Design review: a minibinder against Treponema holo-[acyl-carrier-protein] synthase

The target is holo-[acyl-carrier-protein] synthase from Treponema, the enzyme that attaches the phosphopantetheine arm to acyl carrier protein; the sequence used may be one domain of it.

Target sequence: MILGLGIDIVEVSRLEKWLNDKKLLERFFNKEELEYVLSKRDGAAPSLAVRFAAKEAFGKALGTGLAGIELKDIAVANDKTGRPFLELFGTALQALKEKGGASIHLSLTHEKTTAAAVVIIEG

The binder is a minibinder of 85 residues.

Starting binder sequence: SLTAEEKKQIAEAVDKFDGGAVWFVRSDDGSLIAFAFEEMGRRRKNPPLLQQLAAKMIELASKPPEEYQEVMEEILALALELARQ

Computed backbone of the complex, before any changes:
């Protein structure tokens, strides 16, 4: 049963400035995410933007937004085939459990100027 | 499946938004709560595109989990098209 669905759309240009602010990046993204994003060189800004969109979409799927949830506790990881999925830690994992969530579905896409994510929390 | 009333709630929430997005969650008692958020501080009007987005969200609720990814990709395509407006 779907417990929630969230969609978020992010302008890539918003995140371009963040790439030059190490403290901001480390506050909102975990180490593995940053290593992946920074390995992309010219693709770093869209890659960062879509990960931010995924975190926001998760908060929308919860129905509460991200209040009381550390953004770096919501991580976009990639499997061996490059398919993205969400890993949850700390405050985000606790929020999923409190909602009764059993699994998470993630889809991401980006263009040069726009990134979007959709998250489903399934019970 | 969504009830007829729940489908109406989602459609009305989408219809009321000027450039936002519509989400839904289920409460602990199983009832549907539809949410609507203003996205990115911009407002856009495209009634046919918003209707397609609402229809896809309703379709998703009737799908088995193995079909979610296909519908989610369609939802994203509509969301990006709406953002281009």
């Amino acid at each position: 049963m779907i417990l929630g669905l969230g969609i978020d759309i992010v302008e890539v240009s918003r995140l371009e400035k963040w790439l030059n602010d190490k403290k901001l990046l480390e506050r909102f993204f975990n180490k593995e995410e940053l290593e992946y994003v920074l390995s992309k060189r010219d693709g770093a800004a869209p890659s960062l933007a879509v990960r931010f969109a995924a975190k926001e979409a998760f908060g929308k799927a919860l129905g509460t937004g991200l209040a009381g949830i550390e953004l770096k506790d919501i991580a976009v990881a990639n499997d061996k085939t490059g398919r993205p999925f969400l890993e949850l830690f700390g405050t985000a994992l606790q929020a999923l459990k409190e909602k009764g969530g059993a699994s998470i579905h993630l889809s991401l896409t980006h263009e040069k100027t726009t990134a979007a994510a959709v998250v489903i929390i399934e019970g | 499946s969504l009830t007829a009333e729940e489908k109406k709630q989602i459609a009305e929430a989408v219809d009321k938004f000027d450039g936002g997005a519509v989400w839904f969650v289920r409460s602990d008692d199983g009832s549907l709560i539809a949410f609507a958020f203003e996205e990115m501080g911009r407002r856009r009007k495209n009634p046919p595109l918003l209707q397609q987005l609402a229809a896809k969200m309703i379709e998703l609720a009737s799908k088995p989990p193995e079909e979610y990814q296909e519908v989610m990709e369609e939802i994203l395509a509509l969301a990006l098209e709406l953002a281009r407006q």

Every structure here is a computed model, and every binding outcome is a prediction derived from such models, not a laboratory measurement.

The site is mostly greasy strand surface. The target offers Leu3 to Ile9 on one stretch and Leu106 to Ile120 on another, with charge at the margins: Lys60, Lys99, Glu111 and Glu122. The starting binder lays its first strand, Trp23 to Arg26, along the target's Met1 to Leu5, pairing backbone to backbone. Its third helix covers the rest: Met72 and Leu76 sit on the hydrophobic strands, Gln69 hydrogen-bonds to the backbone of the target's Leu106, and Arg84 forms a salt bridge with the target's Glu111. This binder is the first template.

The first candidate carries glycine in place of Arg26 and threonine in place of Ala83. Arg26 lies against the target's Met1 and pairs through its backbone with Leu3; Ala83 rests on the target's Ile9. What this pair does to binding, by prediction, is leave it about as it is. Gly26 holds no steady contact, while Thr83 stays on Ile9 and the binder's Met57 reaches the target's Ile7. That new contact may offset the loss at the strand. The template stays.

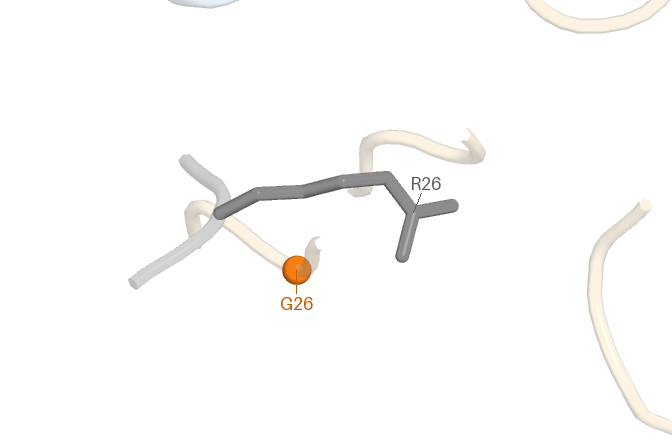
Glycine (orange) in place of the binder's Arg26 (gray), with the old binder laid onto the new pose; target residues would be blue, but none is close enough to be drawn. These views use one predicted model apiece and draw its polar contacts as dashes; the text follows the consensus of the predictions, so the two can differ.

The next candidate combines leucine in place of Arg26, methionine in place of Gln69 and methionine in place of Leu76. Leu76 sits among the target's Ser107, Leu108, Thr109, Ala116, Ala117 and Val118. Given these three swaps, the model would expect binding that is diminished. Met76 keeps all of its predecessor's contacts, but Leu26 has none that is steady, and Met69 rests on Ser107 without the old hydrogen bond. Methionine's side chain is a poor substitute for glutamine's amide, which may contribute; the three swaps cannot be separated. The template stays.

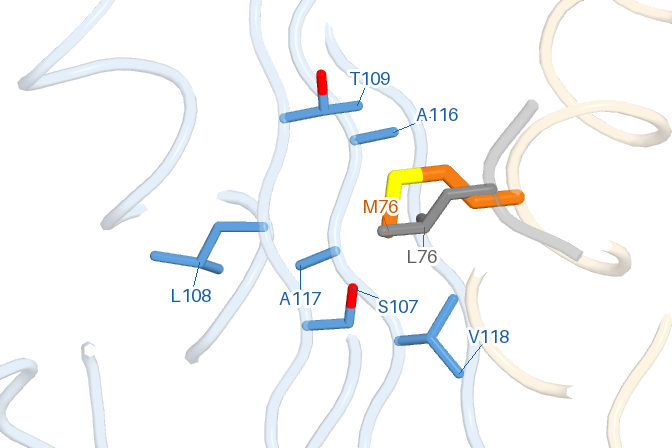
Methionine in place of the binder's Leu76, with the target's Ser107, Leu108, Thr109, Ala116, Ala117 and Val118.

Now glutamine in place of Arg42 goes with asparagine in place of Gln69. Arg42 only grazes the target's Glu11, and Gln69 makes its hydrogen bond to Leu106. For this variant, the predicted binding affinity holds roughly steady. Gln42 touches nothing steadily, while Asn69 hydrogen-bonds to the target's Arg83 instead. A shorter amide can apparently still find a polar partner here. The template is unchanged.

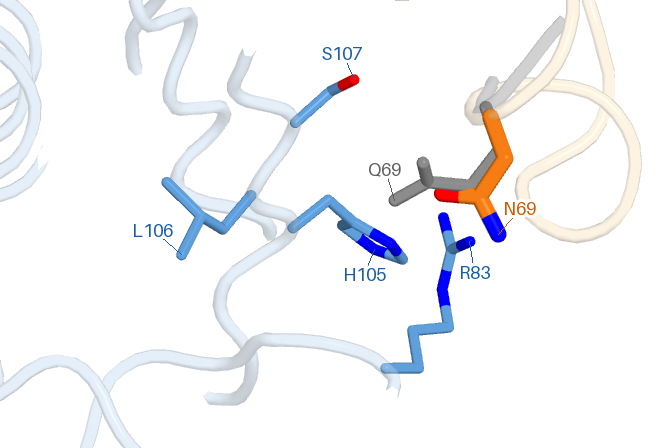
Asparagine in place of the binder's Gln69, with the target's Arg83, His105, Leu106 and Ser107.

Serine in place of Asp15 comes with phenylalanine in place of Glu73. Asp15 has no steady target contact, and Glu73 sits at the edge of the target's Ser107. Where both swaps are made, this binder's predicted affinity climbs. The gains appear elsewhere: Phe17 settles on the target's Ile9, and the backbones of Gly20 and Val22 pair with Ile9 and Ile7. Phe73 still only brushes Ser107, so the contacts do not show how either swap brings this about. Both carry forward into a new template.

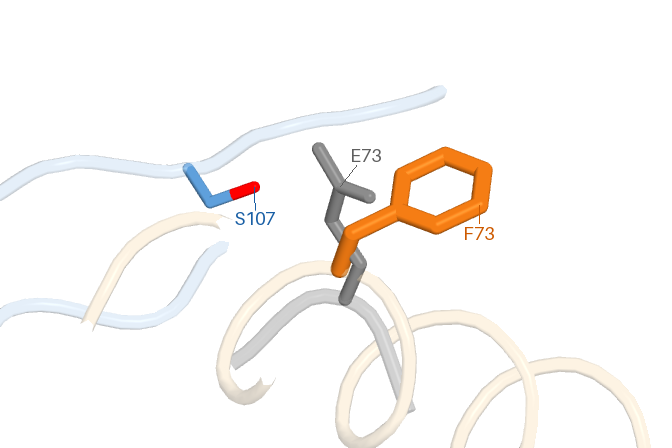
Phenylalanine in place of the binder's Glu73, with the target's Ser107.

On that template, alanine replaces Gly19 and aspartate replaces Ile75. Gly19 lies at the fringe of the target's Ile9; Ile75 rests on Ile7. This pair may render the binder, relative to the template, far less potent at binding the target, by prediction. The model no longer settles on a reliable placement, so there are no new contacts to read. A negative charge facing greasy Ile7 is a plausible cause, though Ala19 is not cleared. The template stays.

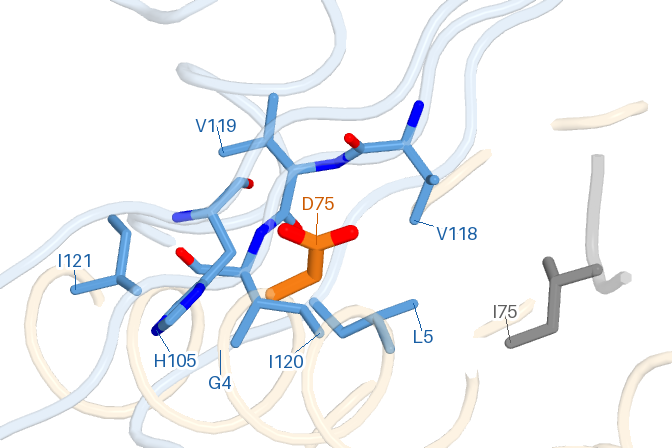
Aspartate in place of the binder's Ile75, laid onto the earlier design's pose, with the target's Gly4, Leu5, His105, Val118, Val119, Ile120 and Ile121.

Another candidate has alanine in place of Arg26 and leucine in place of Arg84. In this template the backbone of Arg26 also hydrogen-bonds to the target's Lys99, and Arg84 holds its salt bridge with Glu111. What these swaps do to binding is weaken it severely, the prediction says. Again no placement can be trusted. Leucine has no charge with which to answer Glu111, which may matter, but the pair is not separated. The template stays.

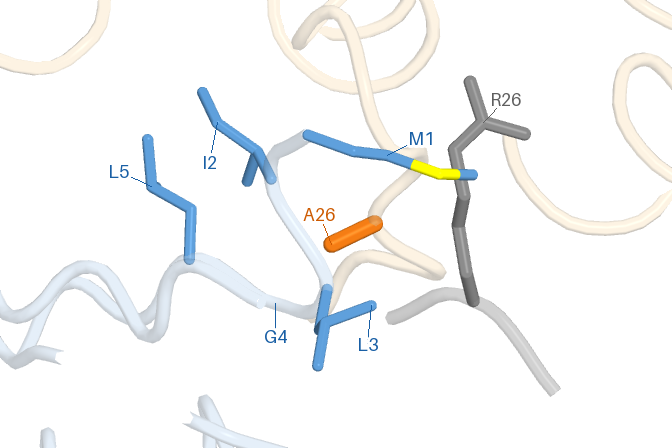
Alanine in place of the binder's Arg26, laid onto the earlier design's pose, with the target's Met1, Ile2, Leu3, Gly4 and Leu5.

Methionine in place of Phe24 is tried with tyrosine in place of Leu76. Phe24 lies on the target's Ile2 and Leu5 and pairs with Leu5 through its backbone; Leu76 fills the patch from Ser107 to Val118. Given both swaps, the model would expect binding that is greatly diminished. The binding pose is lost to confident prediction. Tyrosine is bulkier than leucine and brings a hydroxyl to a largely nonpolar patch, a possible reason, but Met24 may share the blame. The template stays.

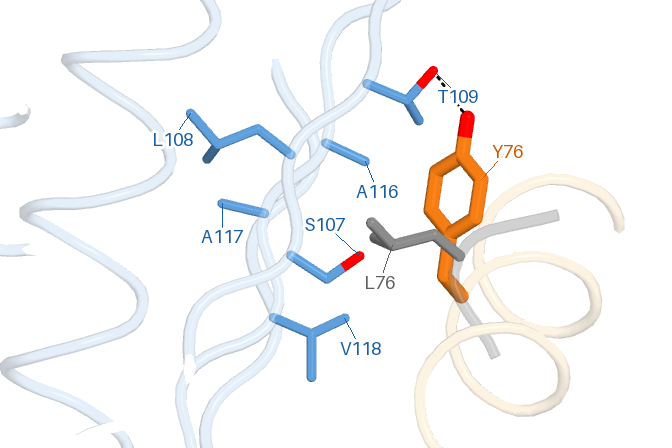
Tyrosine in place of the binder's Leu76, with the target's Ser107, Leu108, Thr109, Ala116, Ala117 and Val118.

Next, glutamate replaces Pro48 and glutamine replaces Phe73. Pro48 has no steady target contact, and Phe73 just reaches Ser107. For this variant, the predicted binding affinity improves. Glu48 stays clear of the target and Gln73 touches Ser107 as lightly as before, so the interface offers no explanation. Both swaps enter the template.

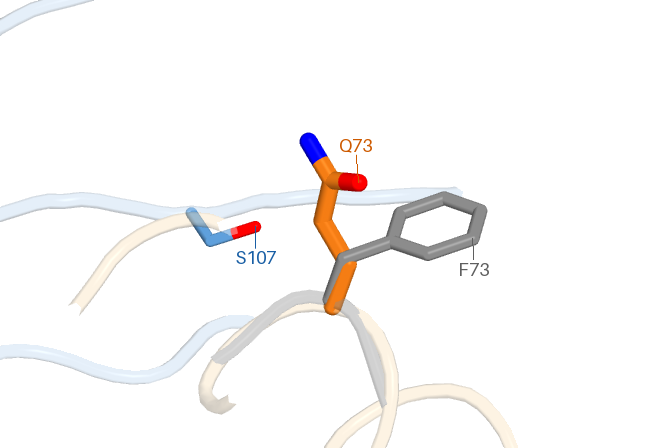
Glutamine in place of the binder's Phe73, with the target's Ser107.

Three swaps follow: arginine in place of Lys16, serine in place of Phe35 and lysine in place of Leu50. None of the old residues holds a steady target contact. Where all three are made, this binder's affinity is predicted to climb. The new residues do not touch the target steadily either. Val25 gains the target's Leu62, while Ala21 leaves Lys60 and Leu60 leaves Leu5. These mixed shifts do not account for the result. All three swaps carry forward.

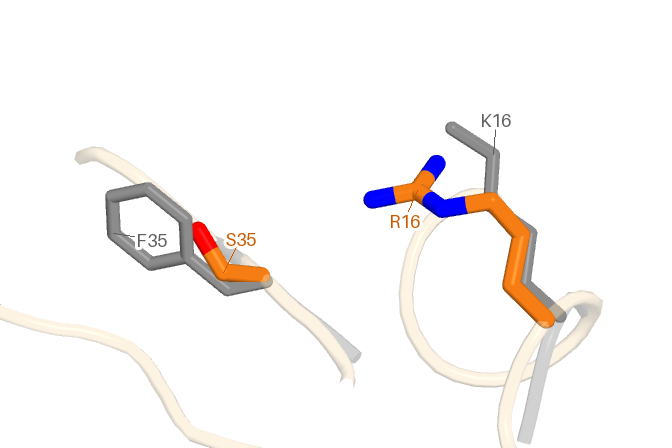
Arginine in place of the binder's Lys16 and serine in place of its Phe35, with no target residue close enough to be drawn.

Arginine in place of Ala79 is now paired with phenylalanine in place of Leu80. Ala79 sits lightly by the target's Ile7 and Ile9; Leu80 covers Thr109, Glu111, Thr114 and Ala116. The pair may render the binder, relative to the template, far less potent in predicted binding. Arg79 lies against both isoleucines and Phe80 spreads further, onto Ile9, His110 and Ala115, yet Phe17 and Ala83 lose Ile9. More contact is not better here; a long charged side chain may suit the isoleucines poorly. The template stays.

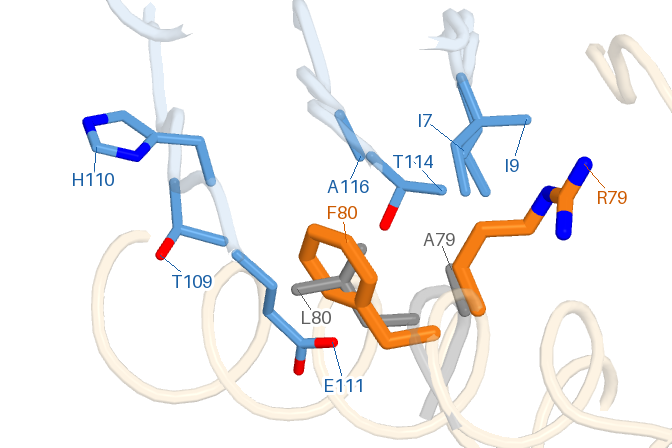
Phenylalanine in place of the binder's Leu80 and arginine in place of its Ala79, with the target's Ile7, Ile9, Thr109, His110, Glu111, Thr114 and Ala116.

Isoleucine in place of Gly19 joins tyrosine in place of Arg26. Gly19 barely meets Ile9, while Arg26 lies on Met1 and Leu3, its backbone bonded to Leu3 and Lys99. What this does to binding is weaken it greatly, according to the prediction. Ile19 covers Ile7 and Ile9, but Phe17 and the backbone of Gly20 let go of Ile9. Tyr26 rests on Met1 and Ile2 without the backbone bonds. Bulk at position 19 may push the loop aside. The template stays.

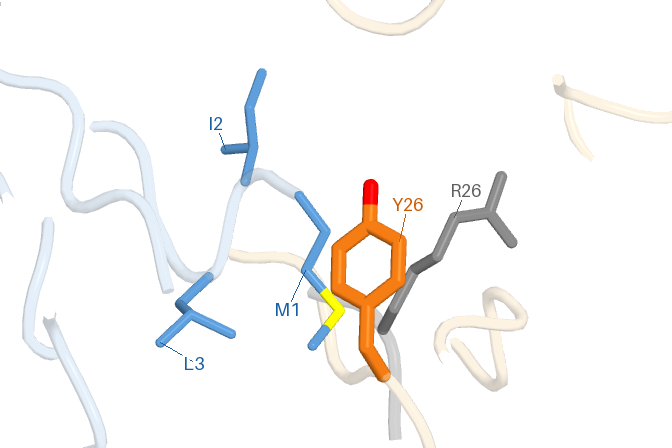
Tyrosine in place of the binder's Arg26, with the old binder laid onto the new pose and the target's Met1, Ile2 and Leu3.

The following candidate has isoleucine in place of Phe24, lysine in place of Leu60 and asparagine in place of Leu76. Phe24 covers Ile2 and Leu5, Leu60 meets the target's Ile120, and Leu76 fills its usual patch. Given these swaps, the model would expect binding that is drastically diminished. No dependable pose remains. Lysine and asparagine both bring polarity to greasy surface, a likely but unseparated cause. The template stays.

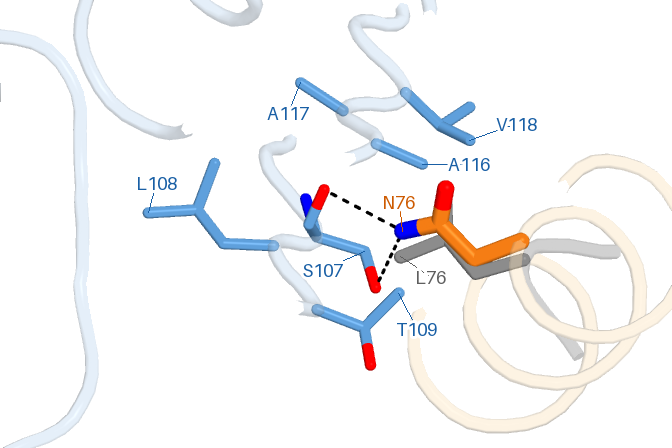
Asparagine in place of the binder's Leu76, with the target's Ser107, Leu108, Thr109, Ala116, Ala117 and Val118.

Tyrosine in place of Gly19 then accompanies arginine in place of Ala79, two positions lying lightly against Ile9, with Ala79 also near Ile7. For this variant, the predicted binding affinity declines steeply. Tyr19 covers Ile9 and Arg79 covers Ile7 and Ile9, while Phe17, Ala83 and the backbone of Gly20 all lose Ile9. The larger side chains may displace better-fitting neighbours. The template stays.

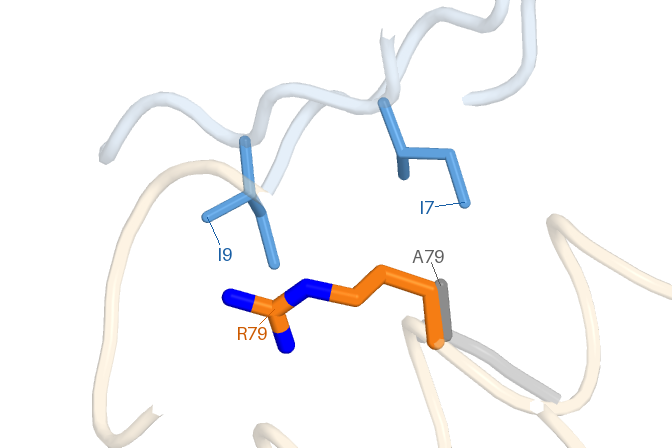
Arginine in place of the binder's Ala79, with the target's Ile7 and Ile9.

Tyrosine in place of Val14, which has no steady target contact, is tested with lysine in place of Arg26, which holds Met1, Leu3 and Lys99 as before. Where both are made, this binder's predicted affinity slips a long way. Tyr14 stays off the target, and Lys26 keeps no steady contact. Phe17 and Gly20 lose Ile9, and Ala21 loses Asp8. Lysine keeps the positive charge, so charge alone does not seem to secure this position. The template stays.

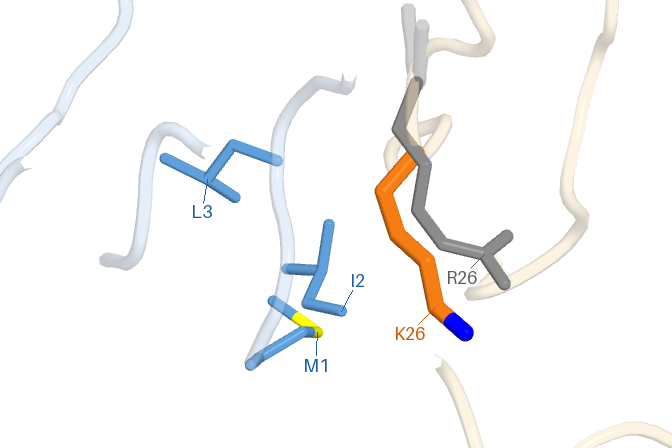
Lysine in place of the binder's Arg26, with the target's Met1, Ile2 and Leu3.

Lysine in place of Tyr68 comes with glutamate in place of Leu80. Tyr68 lies on the target's Ile2, His105 and Ile120; Leu80 covers Thr109, Glu111, Thr114 and Ala116. The two swaps may render the binder, relative to the template, less potent at binding the target, as predicted. Lys68 gains a salt bridge with Glu122 but leaves both isoleucines. Glu80 hydrogen-bonds to Thr114, yet sits near Glu111, where like charges probably repel. The template stays.

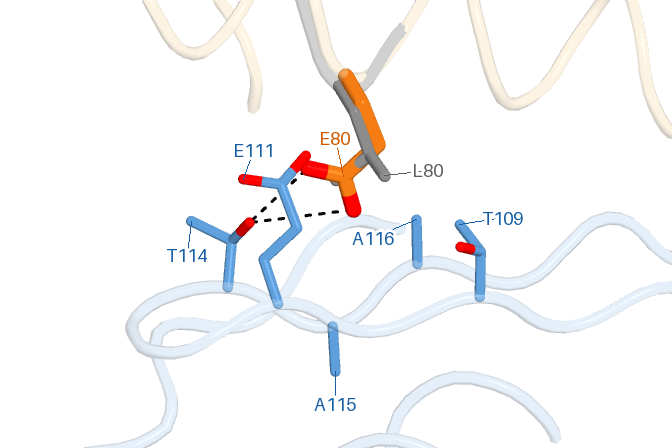
Glutamate in place of the binder's Leu80, with the target's Thr109, Glu111, Thr114, Ala115 and Ala116.

Finally, tyrosine replaces Phe17 and tryptophan replaces the binder's Ala61. Phe17 rests on the target's Ile9; Ala61 only skims Ile2. What this pair does to binding is weaken it, in the model's estimate. Tyr17 has just a loose hold on Ile7 and Ile9. Trp61 covers Ile2, but Phe24 leaves it, perhaps crowded out by the larger ring. The template stands.

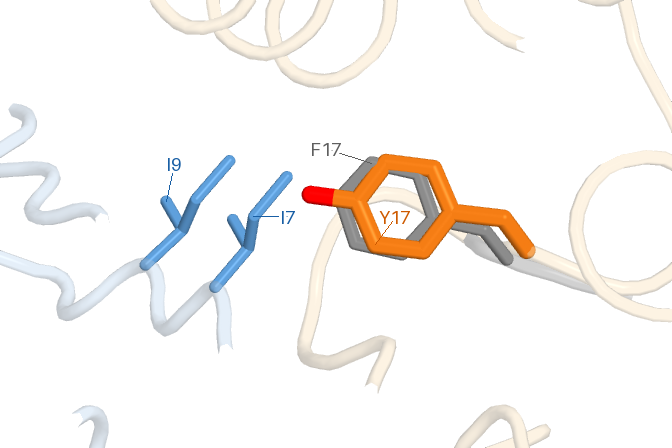
Tyrosine in place of the binder's Phe17, with the target's Ile7 and Ile9.

The overall best is therefore the template that gained Arg16, Ser35 and Lys50, on top of Ser15, Glu48 and Gln73. Its predicted binding is far better than the starting binder's.

Final binder sequence: SLTAEEKKQIAEAVSRFDGGAVWFVRSDDGSLIASAFEEMGRRRKNPELKQQLAAKMIELASKPPEEYQEVMQEILALALELARQ

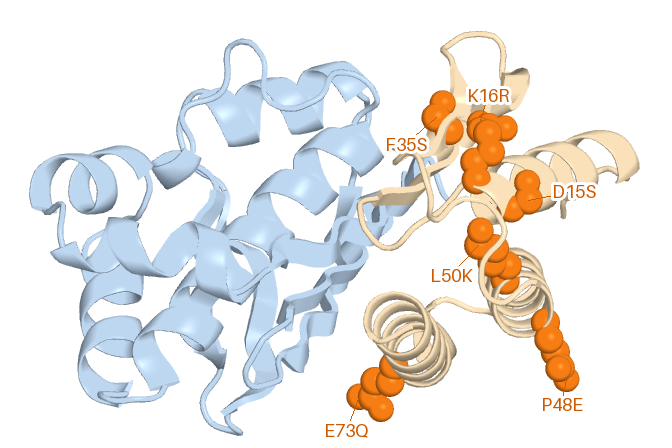
The whole final complex, with the target in pale blue, the binder in pale orange and the side chains that differ from the start as orange spheres.

What this target wants, as far as the predictions favor anything, is a greasy, closely fitted face with charge kept to the rim. Leu76 is the central position: methionine, tyrosine and asparagine there all came in weaker candidates, though always with other swaps. Keep Phe24 on Ile2 and Leu5, and nonpolar residues at 60 and 75. Leu80 is favored over phenylalanine or glutamate, and Tyr68 over lysine, with the same caution about paired swaps.

Near the target's Ile7 and Ile9, the predictions favor small residues at 19 and 79 and phenylalanine at 17; filling the space adds contacts without better predicted binding. Position 69 suits an amide, glutamine or asparagine. Arg84 is worth keeping opposite Glu111. Arg26 is the safe default, although glycine was tolerated beside Thr83 in the starting binder. The swaps that raised predicted binding all lie at positions with little or no target contact, so residues away from the interface deserve attention too, even where the contacts cannot say why.